A histidine on one strand of the target lies between the two helices of this minibinder, within reach of side chains from both. The target is a host attachment protein from Alteromonadaceae, possibly just one domain of it. Nothing here rests on a binding measurement: every structure and every outcome is a prediction.

Target sequence: MIGHSYLVVANRNKAKIFELKDYASSMSEVESLENPRGKEQEQDLVTDRPGAISAPSNRVQGVDAMTGADQTAHDLNEFASRVAKKLDEKRRAGKTYHFNIIAEPQFLGALRKKIDKQTEKLVRTTVNKDLINASNEDLLKYMKEAERPV

Starting binder sequence: SNEEIIEFILENIGLKDVRVIPVGDEYYLVVIAPGEDIEEEDIKYLSYMYGRPMRYERRPAAA

Folding the sequences together gives this model.
């Protein structure tokens, strides 16, 4: 029974999961996930500091609610959990050789904390770069350059 | 170690009792349980990825 290897390309807003083919010479996208709060984060980024001043009633945006940084960290961790769940599901389905991950540094750290230990054992290659918009050719190139020598 | 990772991959794809033993630096010996088998494509893939030939043998059935 033939196994499969995957490449995950992600940042805090979007993740793509590719199935690797022909000994990682080509790949095809098999899943895409978007952070549903990514567009909300763009709105929340209009204030980059908690310069929000206390206001009494329903005008208090920054003091009684989350700051932009706190909301961004929460949203990042929730999205990382959803992506991790997908990877864990693929491992549990069996027939997985390896996972490879290219992701923005903060997201990569969060993702690796969220996947279970058995899934982490199958992570072969990681690249700390936001390459969500890179071509498949460039993604494969970065992945292969980061592989450990055999 | 590479042999531990290879054991885990083979278990994940369906082998229940597998050992992977490095024989010097020349090849890996994959020891599987009686009544089990390994697909040639899995062997070829793992040999390619870990840079050594793989041989396999089946343990004798218990008396």
């Amino acid at each position: 029974m033939i196994g499969h290897s995957y490449l995950v390309v992600a940042n805090r807003n979007k993740a793509k999961i590719f199935e690797l083919k022909d000994y990682a010479s080509s790949m095809s996208e098999v899943e895409s996930l978007e952070n549903p709060r990514g567009k909300e984060q763009e709105q929340d980024l209009v204030t980059d500091r908690p310069g929000a001043i206390s206001a009494p009633s329903n005008r208090v945006q920054g003091v009684d609610a989350m700051t932009g940084a706190d909301q961004t960290a929460h949203d990042l961790n929730e999205f990382a959990s959803r992506v991790a769940k997908k990877l864990d599901e693929k491992r549990r389905a069996g027939k997985t050789y390896h996972f490879n991950i290219i992701a923005e540094p903060q997201f990569l750290g969060a993702l690796r904390k969220k996947i279970d230990k058995q899934t982490e054992k199958l992570v072969r290659t990681t690249v700390n770069k936001d390459l969500i918009n890179a071509s498949n050719e460039d993604l494969l190139k970065y992945m292969k350059e980061a592989e450990r020598p055999v | 170690s590479n042999e531990e990772i290879i054991e885990f991959i083979l278990e994940n794809i369906g082998l229940k009792d597998v050992r992977v033993i490095p024989v010097g630096d020349e090849y890996y010996l994959v020891v599987i349980a009686p009544g089990e088998d390994i697909e040639e494509e899995d062997i070829k893939y793992l040999s390619y990825m870990y840079g050594r030939p793989m041989r396999y043998e089946r343990r004798p059935a218990a008396a």

That histidine is the target's H98. From binder helix 1, I9 packs against it, while F8, N12 and I13 meet nearby parts of the target. From helix 2, Y45 and Y50 both hydrogen bond to it. Each step makes substitutions in the current lead, the best design so far, and is compared with it. Substitutions always refer to the binder.

The first step, N12P, is predicted to destabilize the complex severely. N12 hydrogen bonds to the backbone of the target's T96, and the proline variant has no reliable pose. Proline lacks both that side-chain amide and the backbone NH a helix uses, so it may disturb helix 1 as well as remove a contact.

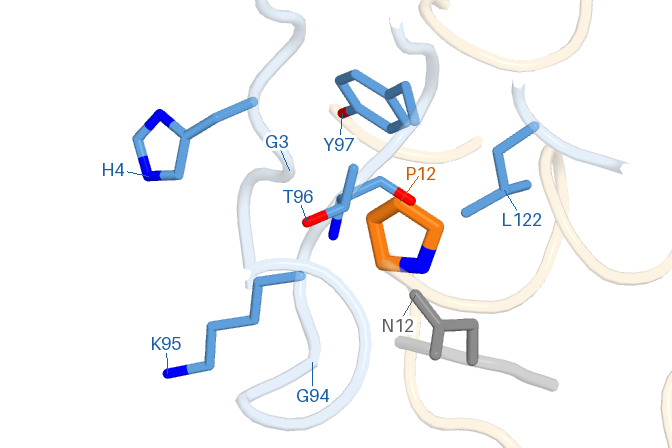
N12P, laid onto the earlier design's pose near target K95, T96 and Y97, with the old side chain gray, the new one orange and target residues blue. Dashes in these pictures mark polar contacts in a single prediction; only those that persist from model to model count as bonds in the text.

I9A comes out behind in the prediction. The isoleucine packs against target Y97 and H98, whereas with alanine the binder cannot be placed with confidence. A lone methyl group is probably too small to fill the space beside those rings.

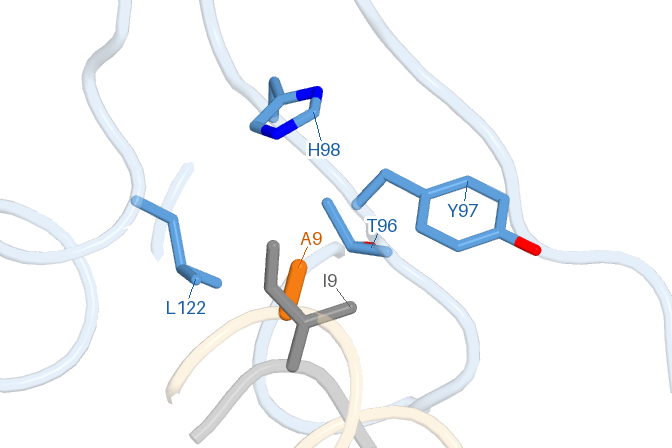
I9A beside target T96, Y97, H98 and L122.

G51K leaves the prediction essentially unchanged. The loop glycine only grazes the target's V150, and lysine finds no lasting partner. Elsewhere, binder N12 gains contacts with target R91 and G94, while binder F8 loses target K121. This peripheral position seems to matter little, and the starting design remains the current lead.

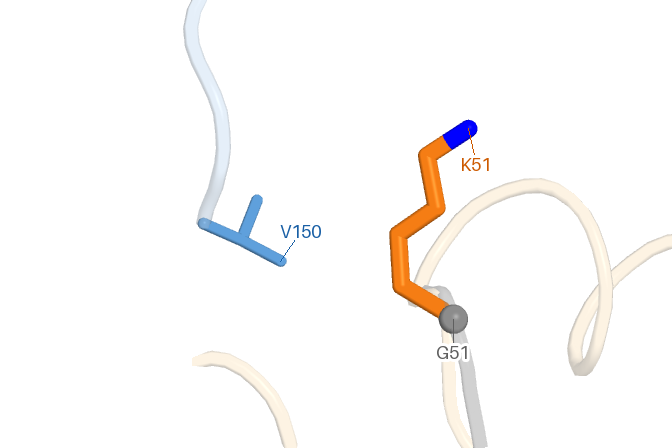
G51K near target V150.

The calculation disfavors Y50S. Tyrosine both packs on and hydrogen bonds to target H98, but serine merely brushes P149 and V150. Binder I9 also loses H98, and new contacts from binder N2 and I5 to V150 do not compensate. Serine keeps a hydroxyl, but apparently lacks the reach to use it here.

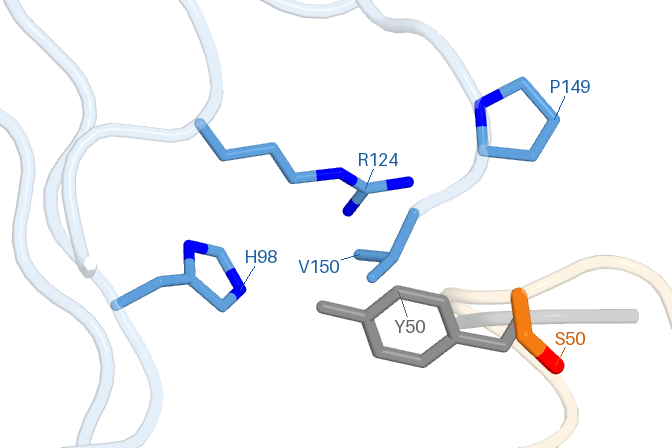
Y50S with target H98, R124, P149 and V150.

N12R is predicted to destabilize the complex. In place of asparagine's hydrogen bond to the target's T96 backbone there is no trustworthy pose to inspect. A long, positive side chain may sit poorly near the target's R91 and K95, though no modelled contact confirms this.

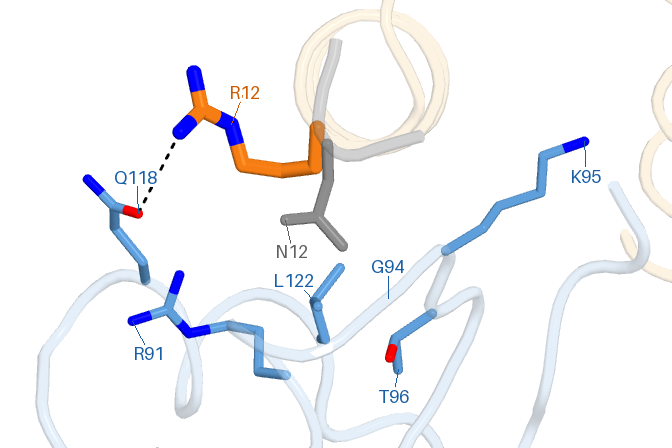
N12R among target R91, K95, T96 and L122.

With E41S, the design comes out about level. Glutamate packs on target I2, while serine shifts to M1, packing there and hydrogen bonding to its backbone. Binder D42 and Y45 each give up some contact, so gains and losses may cancel. The substitution is not kept.

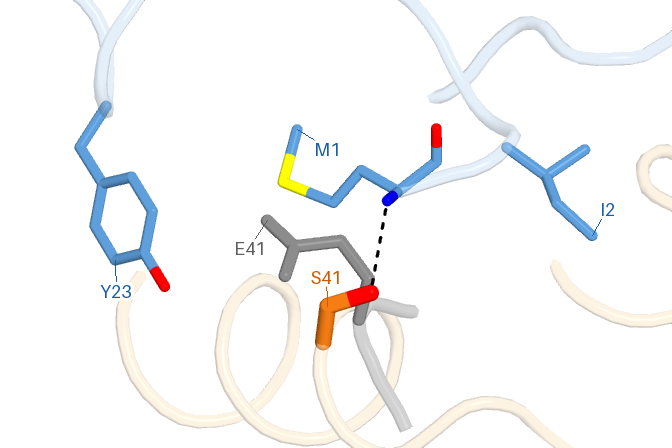
E41S near target M1, I2 and Y23.

E41Y+Y50F falls far behind in the prediction. The original residues contact target I2 and H98, respectively, and the variant yields no dependable pose. Phenylalanine lacks the hydroxyl for bonding to H98, and tyrosine adds bulk at position 41. Either could be responsible, since they change together.

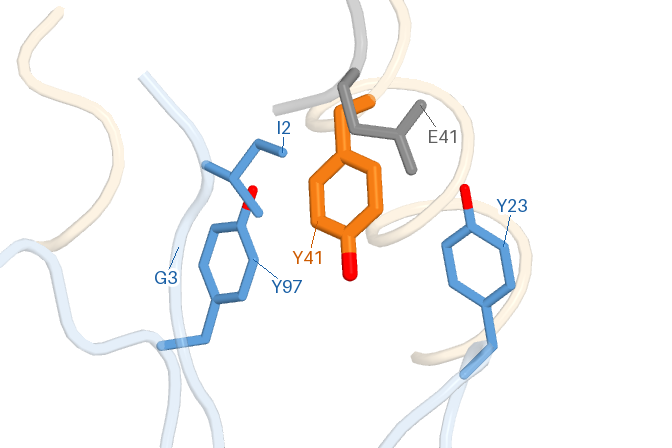
E41Y near target I2, G3, Y23 and Y97.

Y50Q is disfavored by the calculation, and its placement on the target is uncertain. Glutamine could in principle replace tyrosine's hydrogen bond to target H98, but it is flexible and has no ring to pack with. Polarity alone appears to be insufficient.

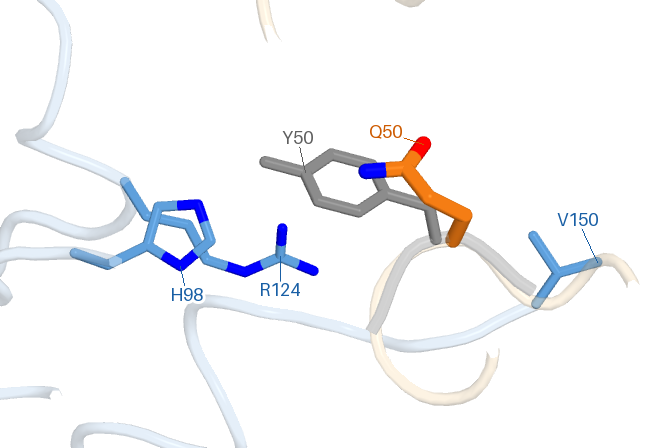
Y50Q with target H98, R124 and V150.

F8Y is predicted to stabilize the complex and becomes the current lead. Tyrosine retains phenylalanine's packing on target Q118, K121 and L122 and adds a hydrogen bond to the Q118 backbone. Binder D42 loses its bond to target G3, but the likely lesson is that a well-placed ring can gain a polar contact without giving up its fit.

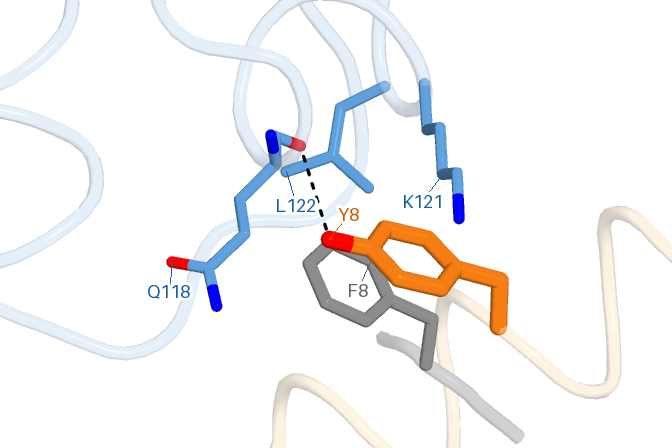
F8Y against target Q118, K121 and L122.

I5E comes out ahead in the prediction and joins F8Y in the current lead. Isoleucine has no persistent target contact, whereas glutamate forms a salt bridge with the target's R148. Binder N2 now hydrogen bonds to the same arginine, although binder M49 loses its packing on H98. Pairing opposite charges plausibly turns an idle position into a useful one.

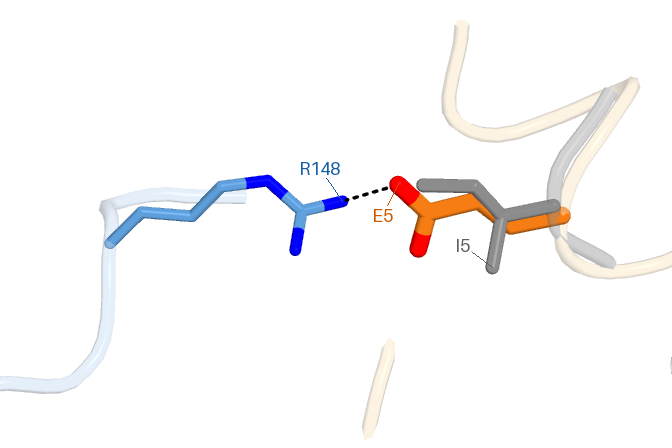
I5E beside target R148.

The calculation strongly disfavors Y45F. Phenylalanine still packs on target Y23 and Y97, but tyrosine's hydrogen bonds to S5 and H98 disappear, along with its packing on H98. The two side chains differ only by a hydroxyl, so this is a particularly clean comparison: that group appears to anchor helix 2 to the target's strands.

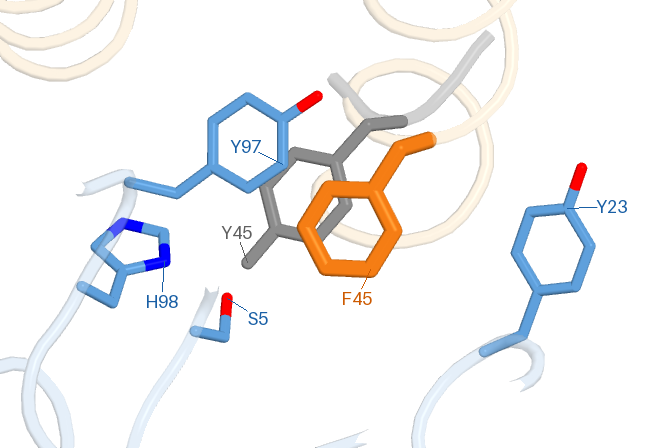
Y45F among target S5, Y23, Y97 and H98.

E5N+I13F comes out behind in the prediction. Neutral asparagine loses the salt bridge to target R148, and binder N2 lets go of that arginine too. Phenylalanine extends isoleucine's packing from target K95 to T96 and Y97, while binder N12 loses its bond to T96. The missing charge is a plausible cause, but this step cannot separate the two substitutions.

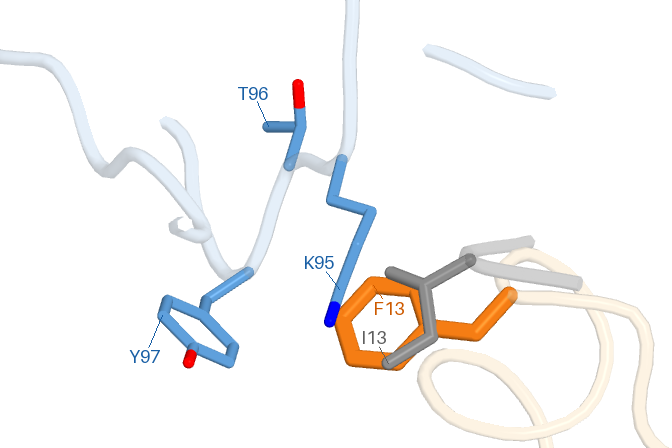
I13F beside target K95, T96 and Y97.

Y50A is predicted to destabilize the complex greatly. Alanine offers target H98 neither a ring nor a hydrogen bond and makes only glancing contact with V150. In helix 1, N2 loses target R148 and Y8 loses its packing on Q118, while Y48 in helix 2 gains a bond to the target's Y23 backbone. Emptying this position seems to unsettle the wider interface.

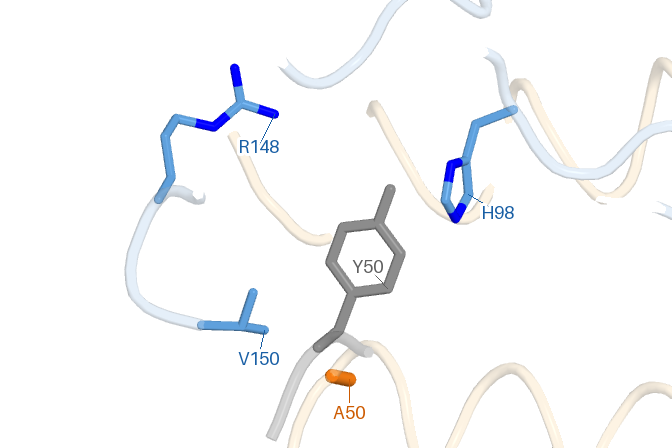
Y50A with target H98, R148 and V150.

E5I+Y8H is heavily disfavored by the calculation. Restoring isoleucine removes the salt bridge to target R148. The smaller histidine packs only on K121, giving up tyrosine's contacts with Q118 and L122. Binder I9 and N12 pick up L122, and E41 bonds to the target's M1 backbone, without rescuing the design. Both substitutions remove contacts associated with earlier gains, so both may contribute.

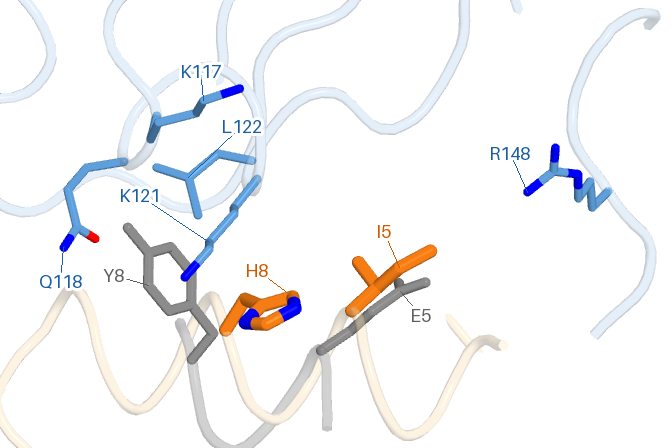
Y8H and E5I with target Q118, K121, L122 and R148.

Y45M+Y50H ends up far behind in the prediction. Methionine, like phenylalanine before it, keeps the packing on target Y23 and Y97 but makes no hydrogen bond to S5 or H98. Histidine at position 50 leaves H98 and scarcely reaches R124. Binder E5 gains a salt bridge to R124 and M49 regains H98, but I9 loses H98 and N2 loses R148. Removing both hydrogen bonds to H98 probably matters, though each substitution's share is unknown.

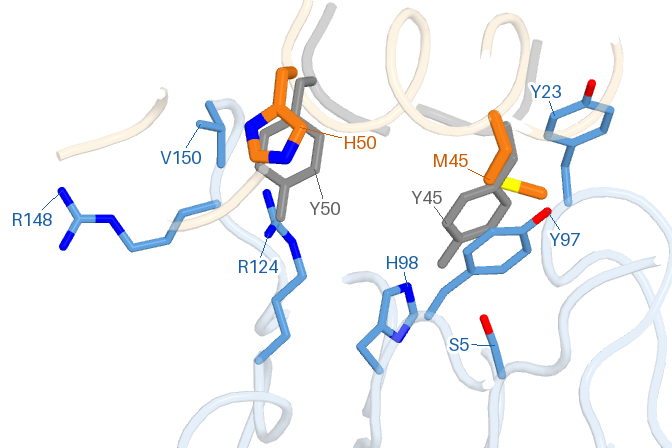
Y45M and Y50H around target S5, Y23, Y97, H98 and R124.

For I9W, the calculation predicts a sharply destabilized complex. Tryptophan keeps isoleucine's packing on target Y97 and H98 and even adds a hydrogen bond to the Y97 backbone. However, binder Y50 leaves H98 for R124, which E5 also engages, and N12 loses its bond to T96. The large ring probably crowds its neighbors out of place. Together with I9A, this suggests a space suited to a medium-sized side chain.

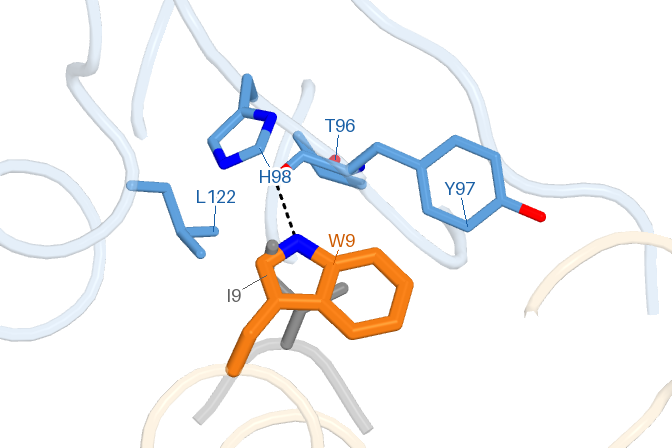
I9W beside target T96, Y97, H98 and L122.

Y50L is strongly disfavored by the calculation, with no convincing pose. Leucine supplies hydrophobic bulk, but neither tyrosine's flat ring nor its hydrogen bond to target H98. Alongside the serine, glutamine and alanine results, this suggests that the position needs reach, packing and a polar tip together.

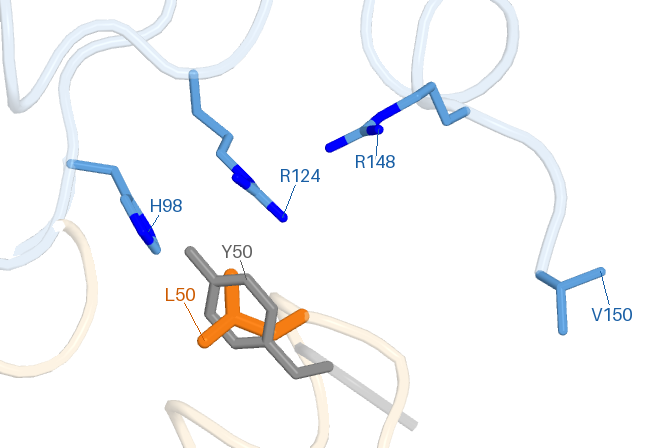
Y50L with target H98, R124, R148 and V150.

I13F+M49A is predicted to stabilize the complex and becomes the current lead. Phenylalanine again spreads from target K95 onto T96 and Y97. Alanine gives up methionine's packing on R124 but keeps the hydrogen bond to it, which comes from the binder's backbone. Binder E41 and Y48 gain hydrogen bonds to target Y23, while N12 loses its bond to T96, so that bond is evidently dispensable here. The broader aromatic packing may help, but neither substitution is tested alone, and the gain belongs to the pair.

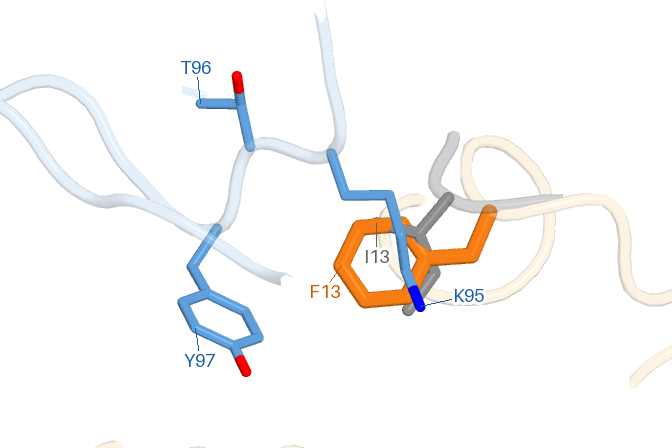
I13F against target K95, T96 and Y97.

The best design overall carries I5E+F8Y+I13F+M49A. It comes out far ahead of the start in the prediction, and its interface is modelled with confidence.

Final binder sequence: SNEEEIEYILENFGLKDVRVIPVGDEYYLVVIAPGEDIEEEDIKYLSYAYGRPMRYERRPAAA

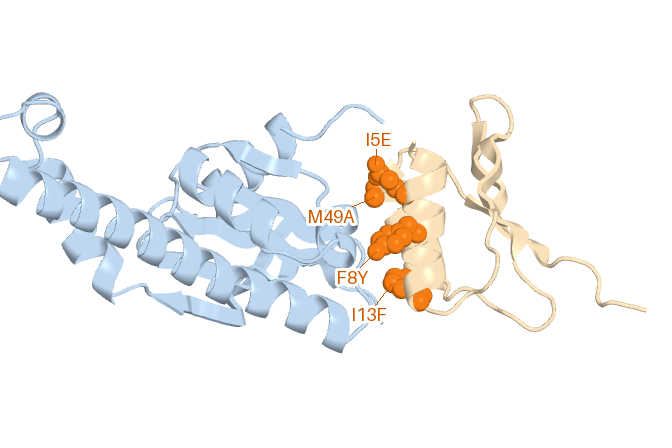
The whole final complex, with the target pale blue, the binder pale orange and the side chains that differ from the start as orange spheres.

The predictions favor a binder that surrounds the target's H98 with two tyrosines and a medium-sized hydrophobic residue. Binder Y45 hydrogen bonds to S5 and H98 while packing on Y23 and Y97, Y50 supplies another ring and hydrogen bond to H98, and I9 fits against Y97 and H98.

Around that center, they favor a tyrosine at binder position 8, packing on the target's K121 and L122 and bonding to the Q118 backbone, and a negative charge at position 5 facing R148. Phenylalanine at 13 is favored in combination with alanine at 49. Binder D42 adds a salt bridge to target K95 and a hydrogen bond to Y97, and Y48 rests on Y23, although neither position is varied. Position 41 tolerates serine, and position 51 tolerates lysine.

The calculations argue against replacing the tyrosine at 45 or 50, making position 9 much smaller or larger, and putting proline or arginine at 12. Above all, they disfavor new contacts that come at the expense of those around the target's H98.